Q: The target is a sensor histidine kinase from Micrococcales: MSAQPSTPTLTEAPDLGALLVDAVTVVAAAACRRSLLFTVDLDDEPLDLALPSAAWHDLVVSVLARAVATLPPGTEVALSLTRRAGLLTLRLSDTGPGVAPAASDGGITREAVEALGGGLEVTAVAGVGNVVGLTWSGGARGRHLTAV

The starting nanobody, numbered sequentially like the target, is: EVQLVESGGGVVQPGGSLRLSCAASGFLSDDDVLYWYRQAAGIERELIAAIMFSVITIYVDSVKGRFTISRDNSENTMYLQMNSLRAEDTGLYYCARSRDLNFSRAMYGGGIDSWGQGTLVTVSS

Predicted starting complex, target first:
Amino acid sequence: MSAQPSTPTLTEAPDLGALLVDAVTVVAAAACRRSLLFTVDLDDEPLDLALPSAAWHDLVVSVLARAVATLPPGTEVALSLTRRAGLLTLRLSDTGPGVAPAASDGGITREAVEALGGGLEVTAVAGVGNVVGLTWSGGARGRHLTAV
Amino acid sequence: EVQLVESGGGVVQPGGSLRLSCAASGFLSDDDVLYWYRQAAGIERELIAAIMFSVITIYVDSVKGRFTISRDNSENTMYLQMNSLRAEDTGLYYCARSRDLNFSRAMYGGGIDSWGQGTLVTVSS
């Protein structure tokens, strides 16, 4: 048997990778006008961790919109969404100057990530630039919302 | 209406390279999303790469770092540069176009309004 068939039926649980690309699509025209180059790397397998899909999508759109609004023209932005050992990681890196946009908004992105049960991590890499990680643990679908 | 014709497929050894082309007859807007899919024998087509606005490129993990999608608007042509080919890359490769930005459906082959005929890539020793 080759690679697993792609996703299950189309009716219920959208792949978070597809949601990431849909979020990039929201900012695509603006990114094009600013000459920003986006590369999006997706996991081959569906990323259907139990997260509030609409809230997650809106968070990602807000992060991307701030990047598009603040990064200089010609900046390259690399996005990846992976799951390893039950940890979902959205990784953003850019070739722009200064502090990553998600780290420089007075805590707005960190608060939104934490409201979804996740964490925000910023790593400076010598000679490369800033890397921002947004992380969520698997298996926690809806628990924060239903435990209220 | 646009017609898409793929070319550049062939037989190559593991570790080799191929460059696929997808020539369009008719008008392609910058807003059009162009895709590459591949289909191994007995399996549904799977999305492997996409390009939007010539500045947004999308790859699945299995081809990341080995394949590069690009678009030449002056020749109305999209390309897929395939390096470090592996046996599991064997299959029919299709280019596709969508006028709607609905990537969630495109992941499963939905929302595509034009398909090429496919070009065969065989990676064998």

A: All the structures and binding effects here come from computation rather than measurement.

Q: What happens with phenylalanine in place of the binder's Ile56, which rests against target Val24, Ala28 and Phe38?

A: The modelled interaction gets far weaker than with the starting design, which remains the incumbent, or best so far. No reliable pose emerges; perhaps the ring is too bulky for this pocket.

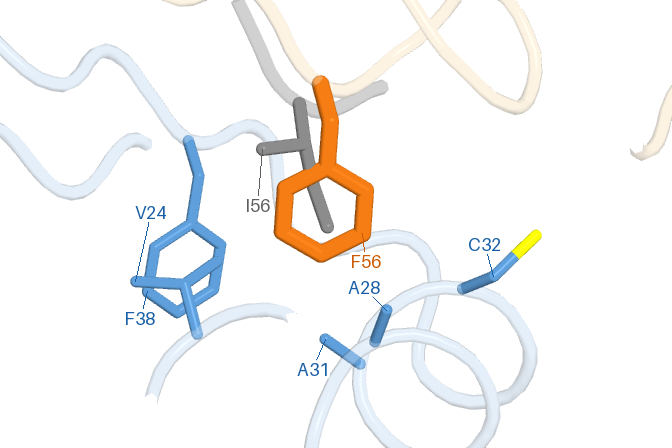
Phenylalanine (orange) in place of Ile56 (gray), with target Val24, Ala28 and Phe38 (blue). Here and below, any dashes link polar atoms that lie close in one sampled model; only those that persist from model to model count as bonds in the text.

Q: What about tyrosine in place of Val55 and methionine in place of Ile58?

A: Val55 touches target Cys32 and Leu37 and pairs backbones with Phe38; Ile58 meets target Val21, Val40 and Leu42. The pair is predicted to destabilize the complex greatly. Without a trustworthy pose, contacts cannot explain why.

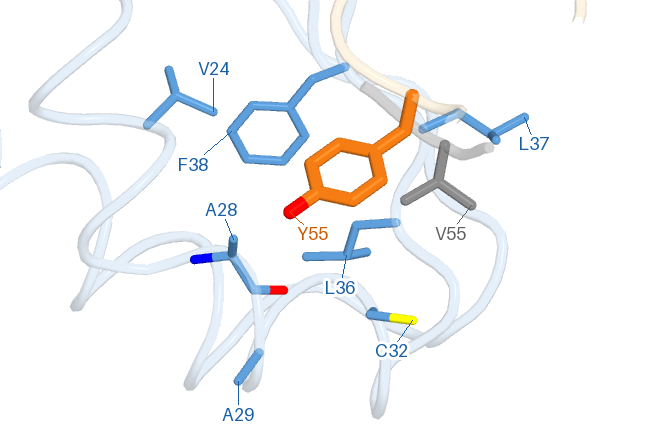
Tyrosine in place of Val55, with target Cys32, Leu37 and Phe38.

Q: And lysine in place of Thr57, which hydrogen-bonds to target Phe38, Thr39 and Val40?

A: Predicted binding is essentially unchanged, so the incumbent stays. Lysine loses the side-chain bonds but keeps the backbone bonds to target Phe38 and Val40, suggesting that these matter more.

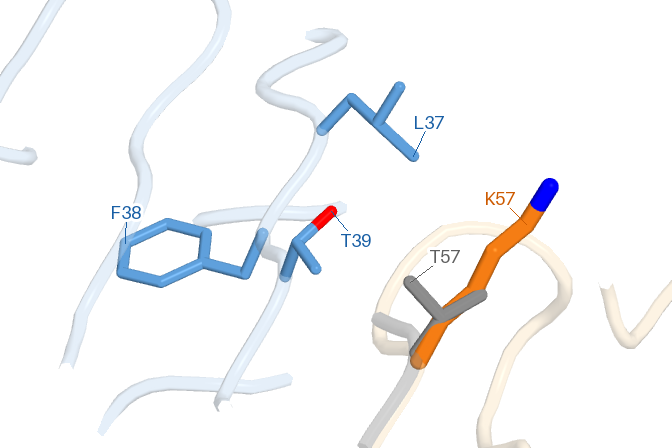
Lysine in place of Thr57, with target Leu37, Phe38 and Thr39.

Q: How about phenylalanine in place of Ile58 with lysine in place of Tyr59?

A: Ile58 occupies its hydrophobic patch, while Tyr59 touches target Thr39 and pairs backbones with Val40 and Leu42. The modelled interaction gets weaker. The pairing survives, but Phe58 loses target Leu42 and Lys59 loses target Thr39. Either loss of packing could be responsible.

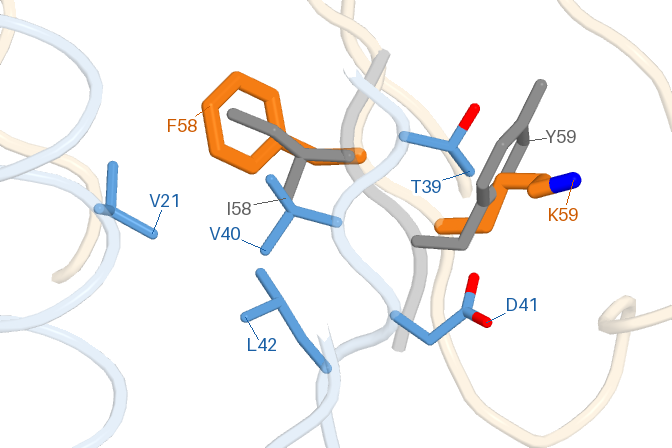
Phenylalanine in place of Ile58 and lysine in place of Tyr59, with target Val21, Thr39, Val40 and Leu42.

Q: In CDR3, Ser104 only grazes target Ala18 and Asp22. What does glutamine do in its place?

A: It is predicted to stabilize the complex, and this mutant becomes the incumbent. Gln104 lies against target Pro14 and Ala18 and hydrogen-bonds to the Asp15 backbone. Its length probably bridges a gap that serine cannot.

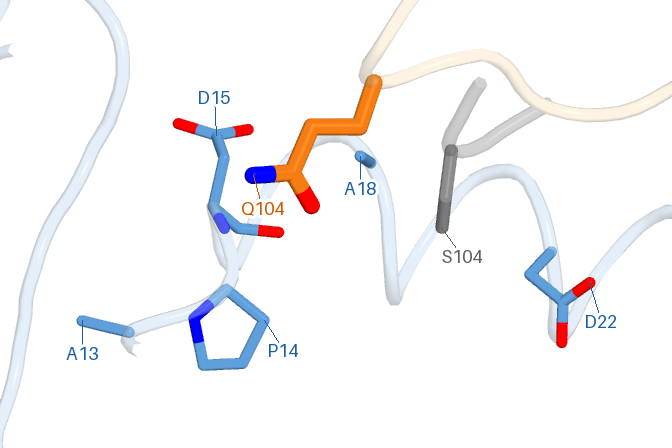
Glutamine in place of Ser104, with target Pro14, Asp15 and Ala18.

Q: What of phenylalanine in place of Met52, with asparagine in place of both Tyr108 and Gly110?

A: Met52 touches target Val21 and Thr25, Tyr108 brushes target Pro46, and Gly110 has no lasting contact. Together these weaken the modelled interaction. Phe52 keeps only target Thr25, and neither asparagine engages. Lost hydrophobic contact may contribute, though no substitution is isolated.

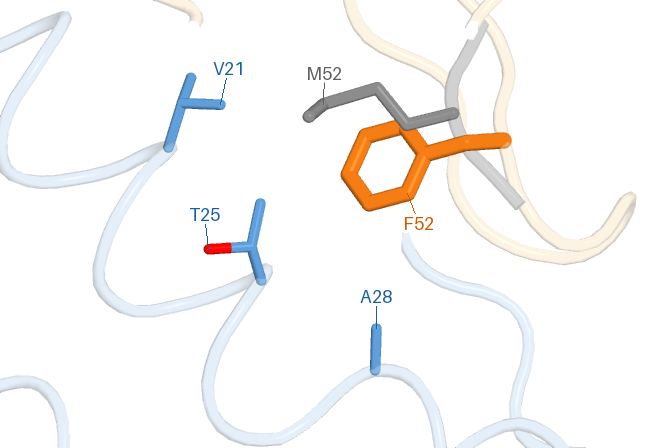
Phenylalanine in place of Met52, with target Val21, Thr25 and Ala28.

Q: And serine in place of Leu101, plus arginine in place of Met107?

A: Leu101 has no steady partner, and Met107 leans on target Asp15. The modelled interaction gets stronger, so both are carried forward. Ser101 just reaches target Thr25, while Arg107 forms a salt bridge with target Asp15 and bonds to the Asp43 backbone. A positive charge plausibly suits these acidic loops, although serine may also help.

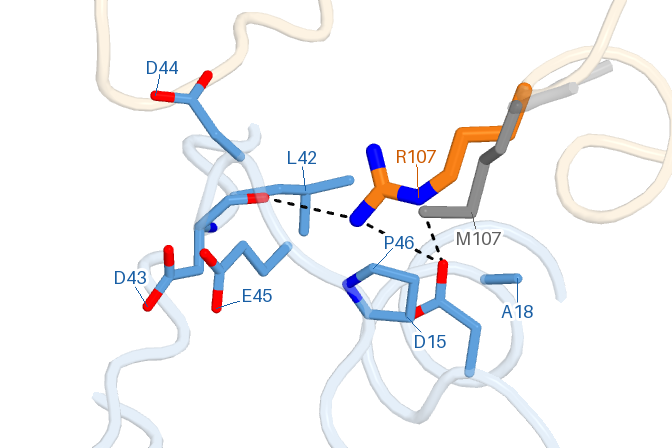
Arginine in place of Met107, with target Asp15, Asp43 and Asp44.

Q: What follows from glutamine in place of Ile58 and arginine in place of Gln104?

A: Ile58 covers target Val21, Val40 and Leu42; Gln104 meets target Pro14, Asp15 and Ala18. A large destabilization is predicted. The binder shifts, Arg104 forms a salt bridge with target Asp15, and Gln58 scarcely reaches the hydrophobic patch. New charge pairs apparently cannot offset the lost packing and a broken backbone bond between binder Tyr59 and target Val40.

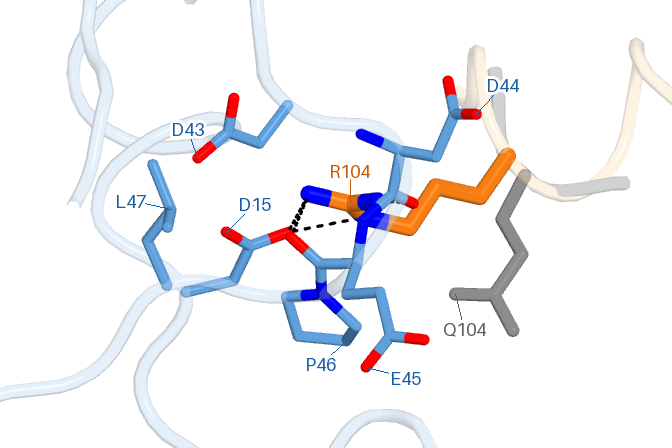
Arginine in place of Gln104, with the old binder overlaid on the new pose, and target Asp15, Asp44, Glu45 and Pro46.

Q: What about valine in place of Thr57, whose hydroxyl bonds to target Phe38 and Thr39?

A: The modelled interaction holds about level, and threonine stays. Valine preserves the backbone pairing and touches target Thr39, again suggesting that the hydroxyl is dispensable.

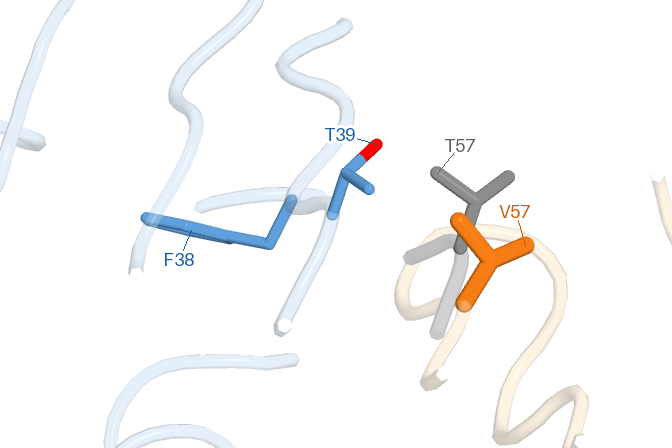
Valine in place of Thr57, with target Phe38 and Thr39.

Q: And glutamine in place of Tyr108, which skims target Pro46?

A: Predicted stability hardly moves, leaving the incumbent as it is. Glutamine finds no steady partner, so this position probably contributes little.

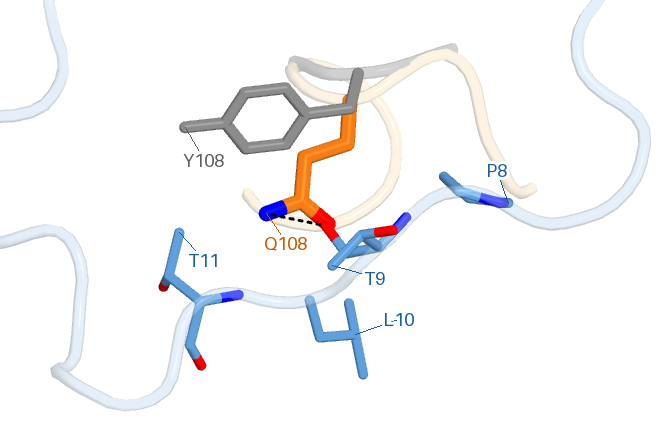
Glutamine in place of Tyr108, with the old binder overlaid on the new pose, and target Pro8 through Thr11.

Q: How does isoleucine fare in place of Arg107, which bonds to target Asp15 and Asp43?

A: The modelled interaction gets weaker. Isoleucine merely brushes target Asp15 and Ala18, and likely lacks the charge and reach to link the acidic loops.

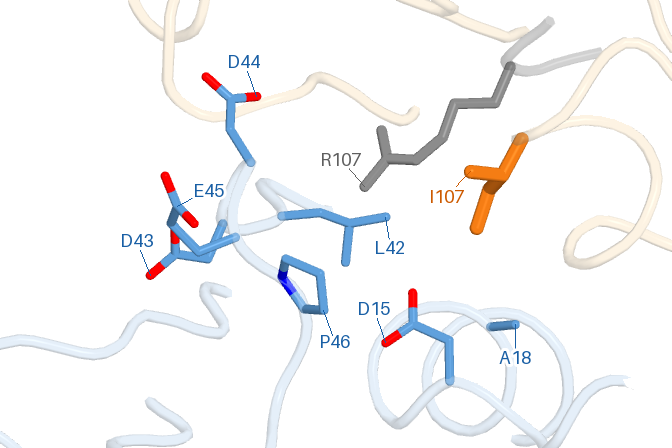
Isoleucine in place of Arg107, with target Asp15, Ala18 and Asp43.

Q: Suppose a mutant has isoleucine in place of Thr57, glycine in place of Ser101 and glutamate in place of Arg107?

A: The originals respectively pair with the target's strand, graze its Thr25 and bond to its Asp15 and Asp43. This mutant is predicted to destabilize the complex severely. Ile57 retains the pairing, Gly101 makes no steady contact, and Glu107 brings negative charge near target Asp15. Repulsion is a likely cause, though the three effects cannot be separated.

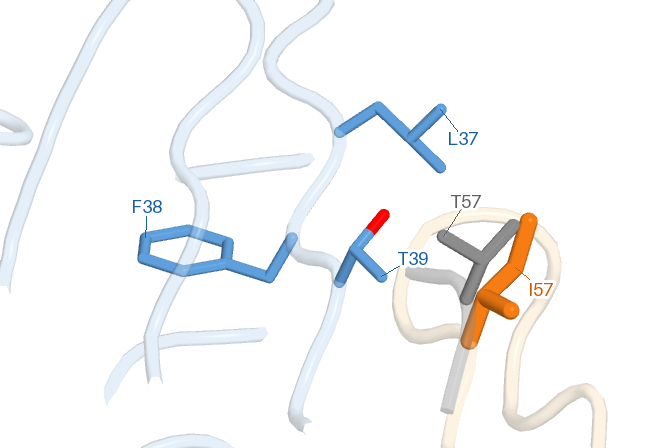
Isoleucine in place of Thr57, with target Leu37, Phe38 and Thr39.

Q: What about tyrosine in place of Arg107, the partner of target Asp15 and Asp43?

A: A weaker modelled interaction results. Tyrosine hydrogen-bonds to the backbone of target Asp44, seemingly a poor exchange for the salt bridge.

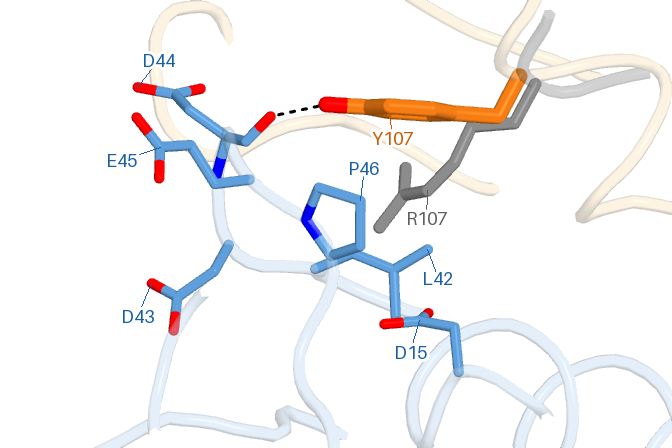
Tyrosine in place of Arg107, with target Asp15, Asp43 and Asp44.

Q: And valine in place of Phe103 with leucine in place of Gln104?

A: Phe103 sits on target Ala18, Val21 and Leu42, and Gln104 on target Pro14, Asp15 and Ala18. The modelled interaction gets much weaker. The binder moves, Val103 retains only target Val21, and Leu104 loses target Asp15. Valine may be too short to span the patch, though leucine could share the blame.

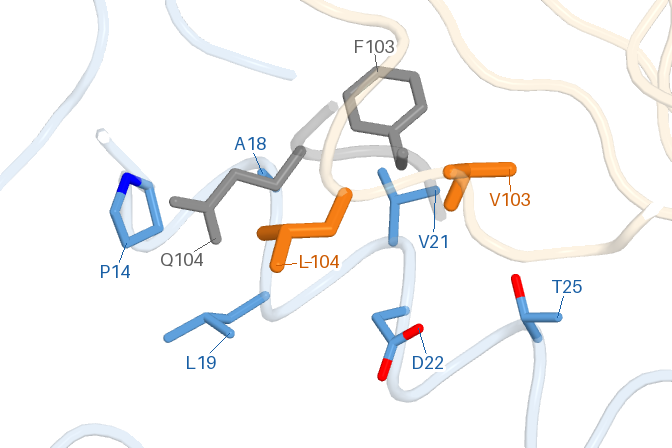
Valine in place of Phe103 and leucine in place of Gln104, with the old binder overlaid on the new pose, and target Pro14, Ala18 and Val21.

Q: What comes of arginine in place of Phe53, lysine in place of Thr57 and methionine in place of Phe103?

A: Phe53 touches target Thr25 and Ala28, Thr57 pairs with the strand, and Phe103 covers target Ala18, Val21 and Leu42. The trio is predicted to stabilize the complex and joins the incumbent. Arg53 lies along target Ala28, Ala29 and Cys32, and Lys57 touches target Leu37. Met103 keeps the ring's partners, with a backbone bond to target Asp22. Binder Lys64 also gains a salt bridge with target Asp41. Flexible side chains may fit better here, but none earns individual credit.

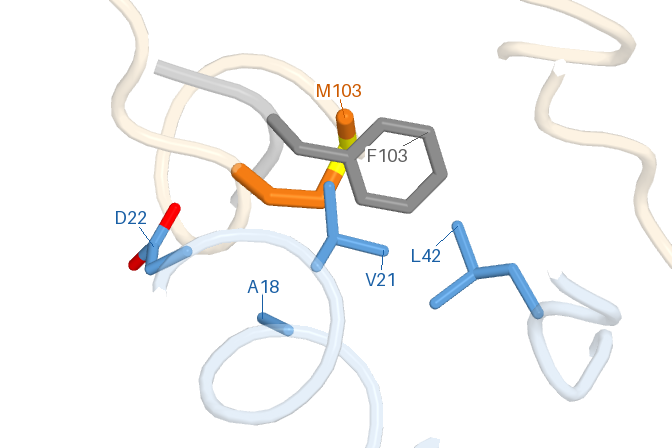
Methionine in place of Phe103, with target Ala18, Val21, Asp22 and Leu42.

Q: On this incumbent, what does tyrosine do in place of Arg107?

A: Arg107 now forms salt bridges with target Asp15 and Asp43 and rests on Leu42 and Pro46. The substitution is predicted to destabilize the complex sharply. The pose changes, and tyrosine keeps only target Leu42. The penalty is probably larger than before because arginine does more here.

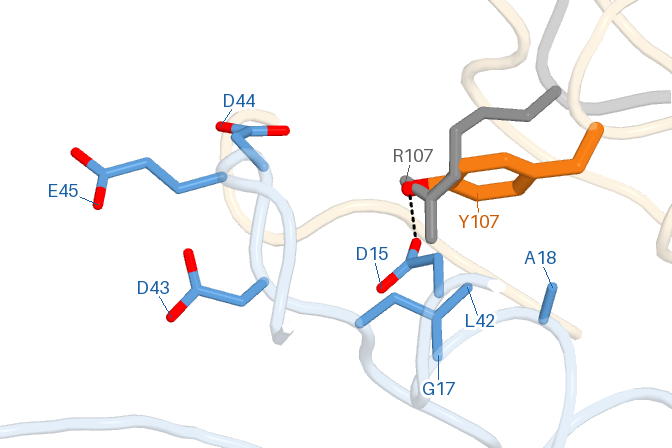
Tyrosine in place of Arg107, with target Asp15, Leu42 and Asp43.

Q: Which design is best overall?

A: The one carrying Arg53, Lys57, Ser101, Met103, Gln104 and Arg107. Its interface is confidently predicted, and its modelled interaction is far stronger than at the start. Its sequence is: EVQLVESGGGVVQPGGSLRLSCAASGFLSDDDVLYWYRQAAGIERELIAAIMRSVIKIYVDSVKGRFTISRDNSENTMYLQMNSLRAEDTGLYYCARSRDSNMQRARYGGGIDSWGQGTLVTVSS

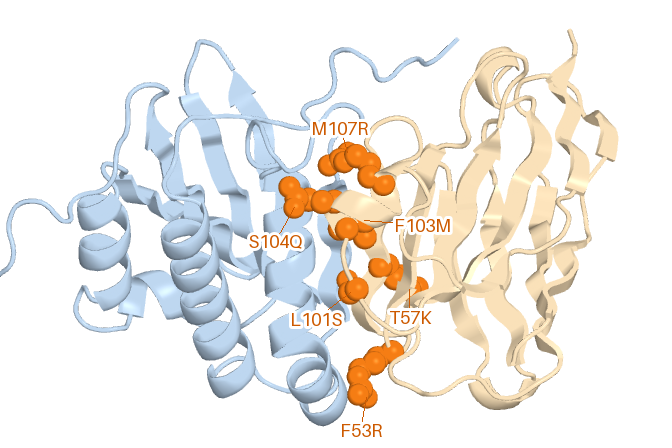
The final complex, with the target pale blue, the binder pale orange and the substituted side chains as orange spheres.

Q: What does this target want from a binder?

A: The predictions favor backbone pairing of binder positions 55, 57, 59 and 61 with target Phe38, Val40 and Leu42. Alongside it, they favor branched hydrophobic side chains at 55, 56 and 58, while 57 accepts threonine, valine or lysine. In CDR3 they favor a sizeable hydrophobic residue at 103, glutamine at 104, and arginine at 107 facing target Asp15 and Asp43.

They disfavor phenylalanine at 56 and losing the positive charge at 107. On the less direct evidence of combined substitutions, they also disfavor tyrosine at 55, replacing Ile58, a short side chain at 103 and negative charge at 107.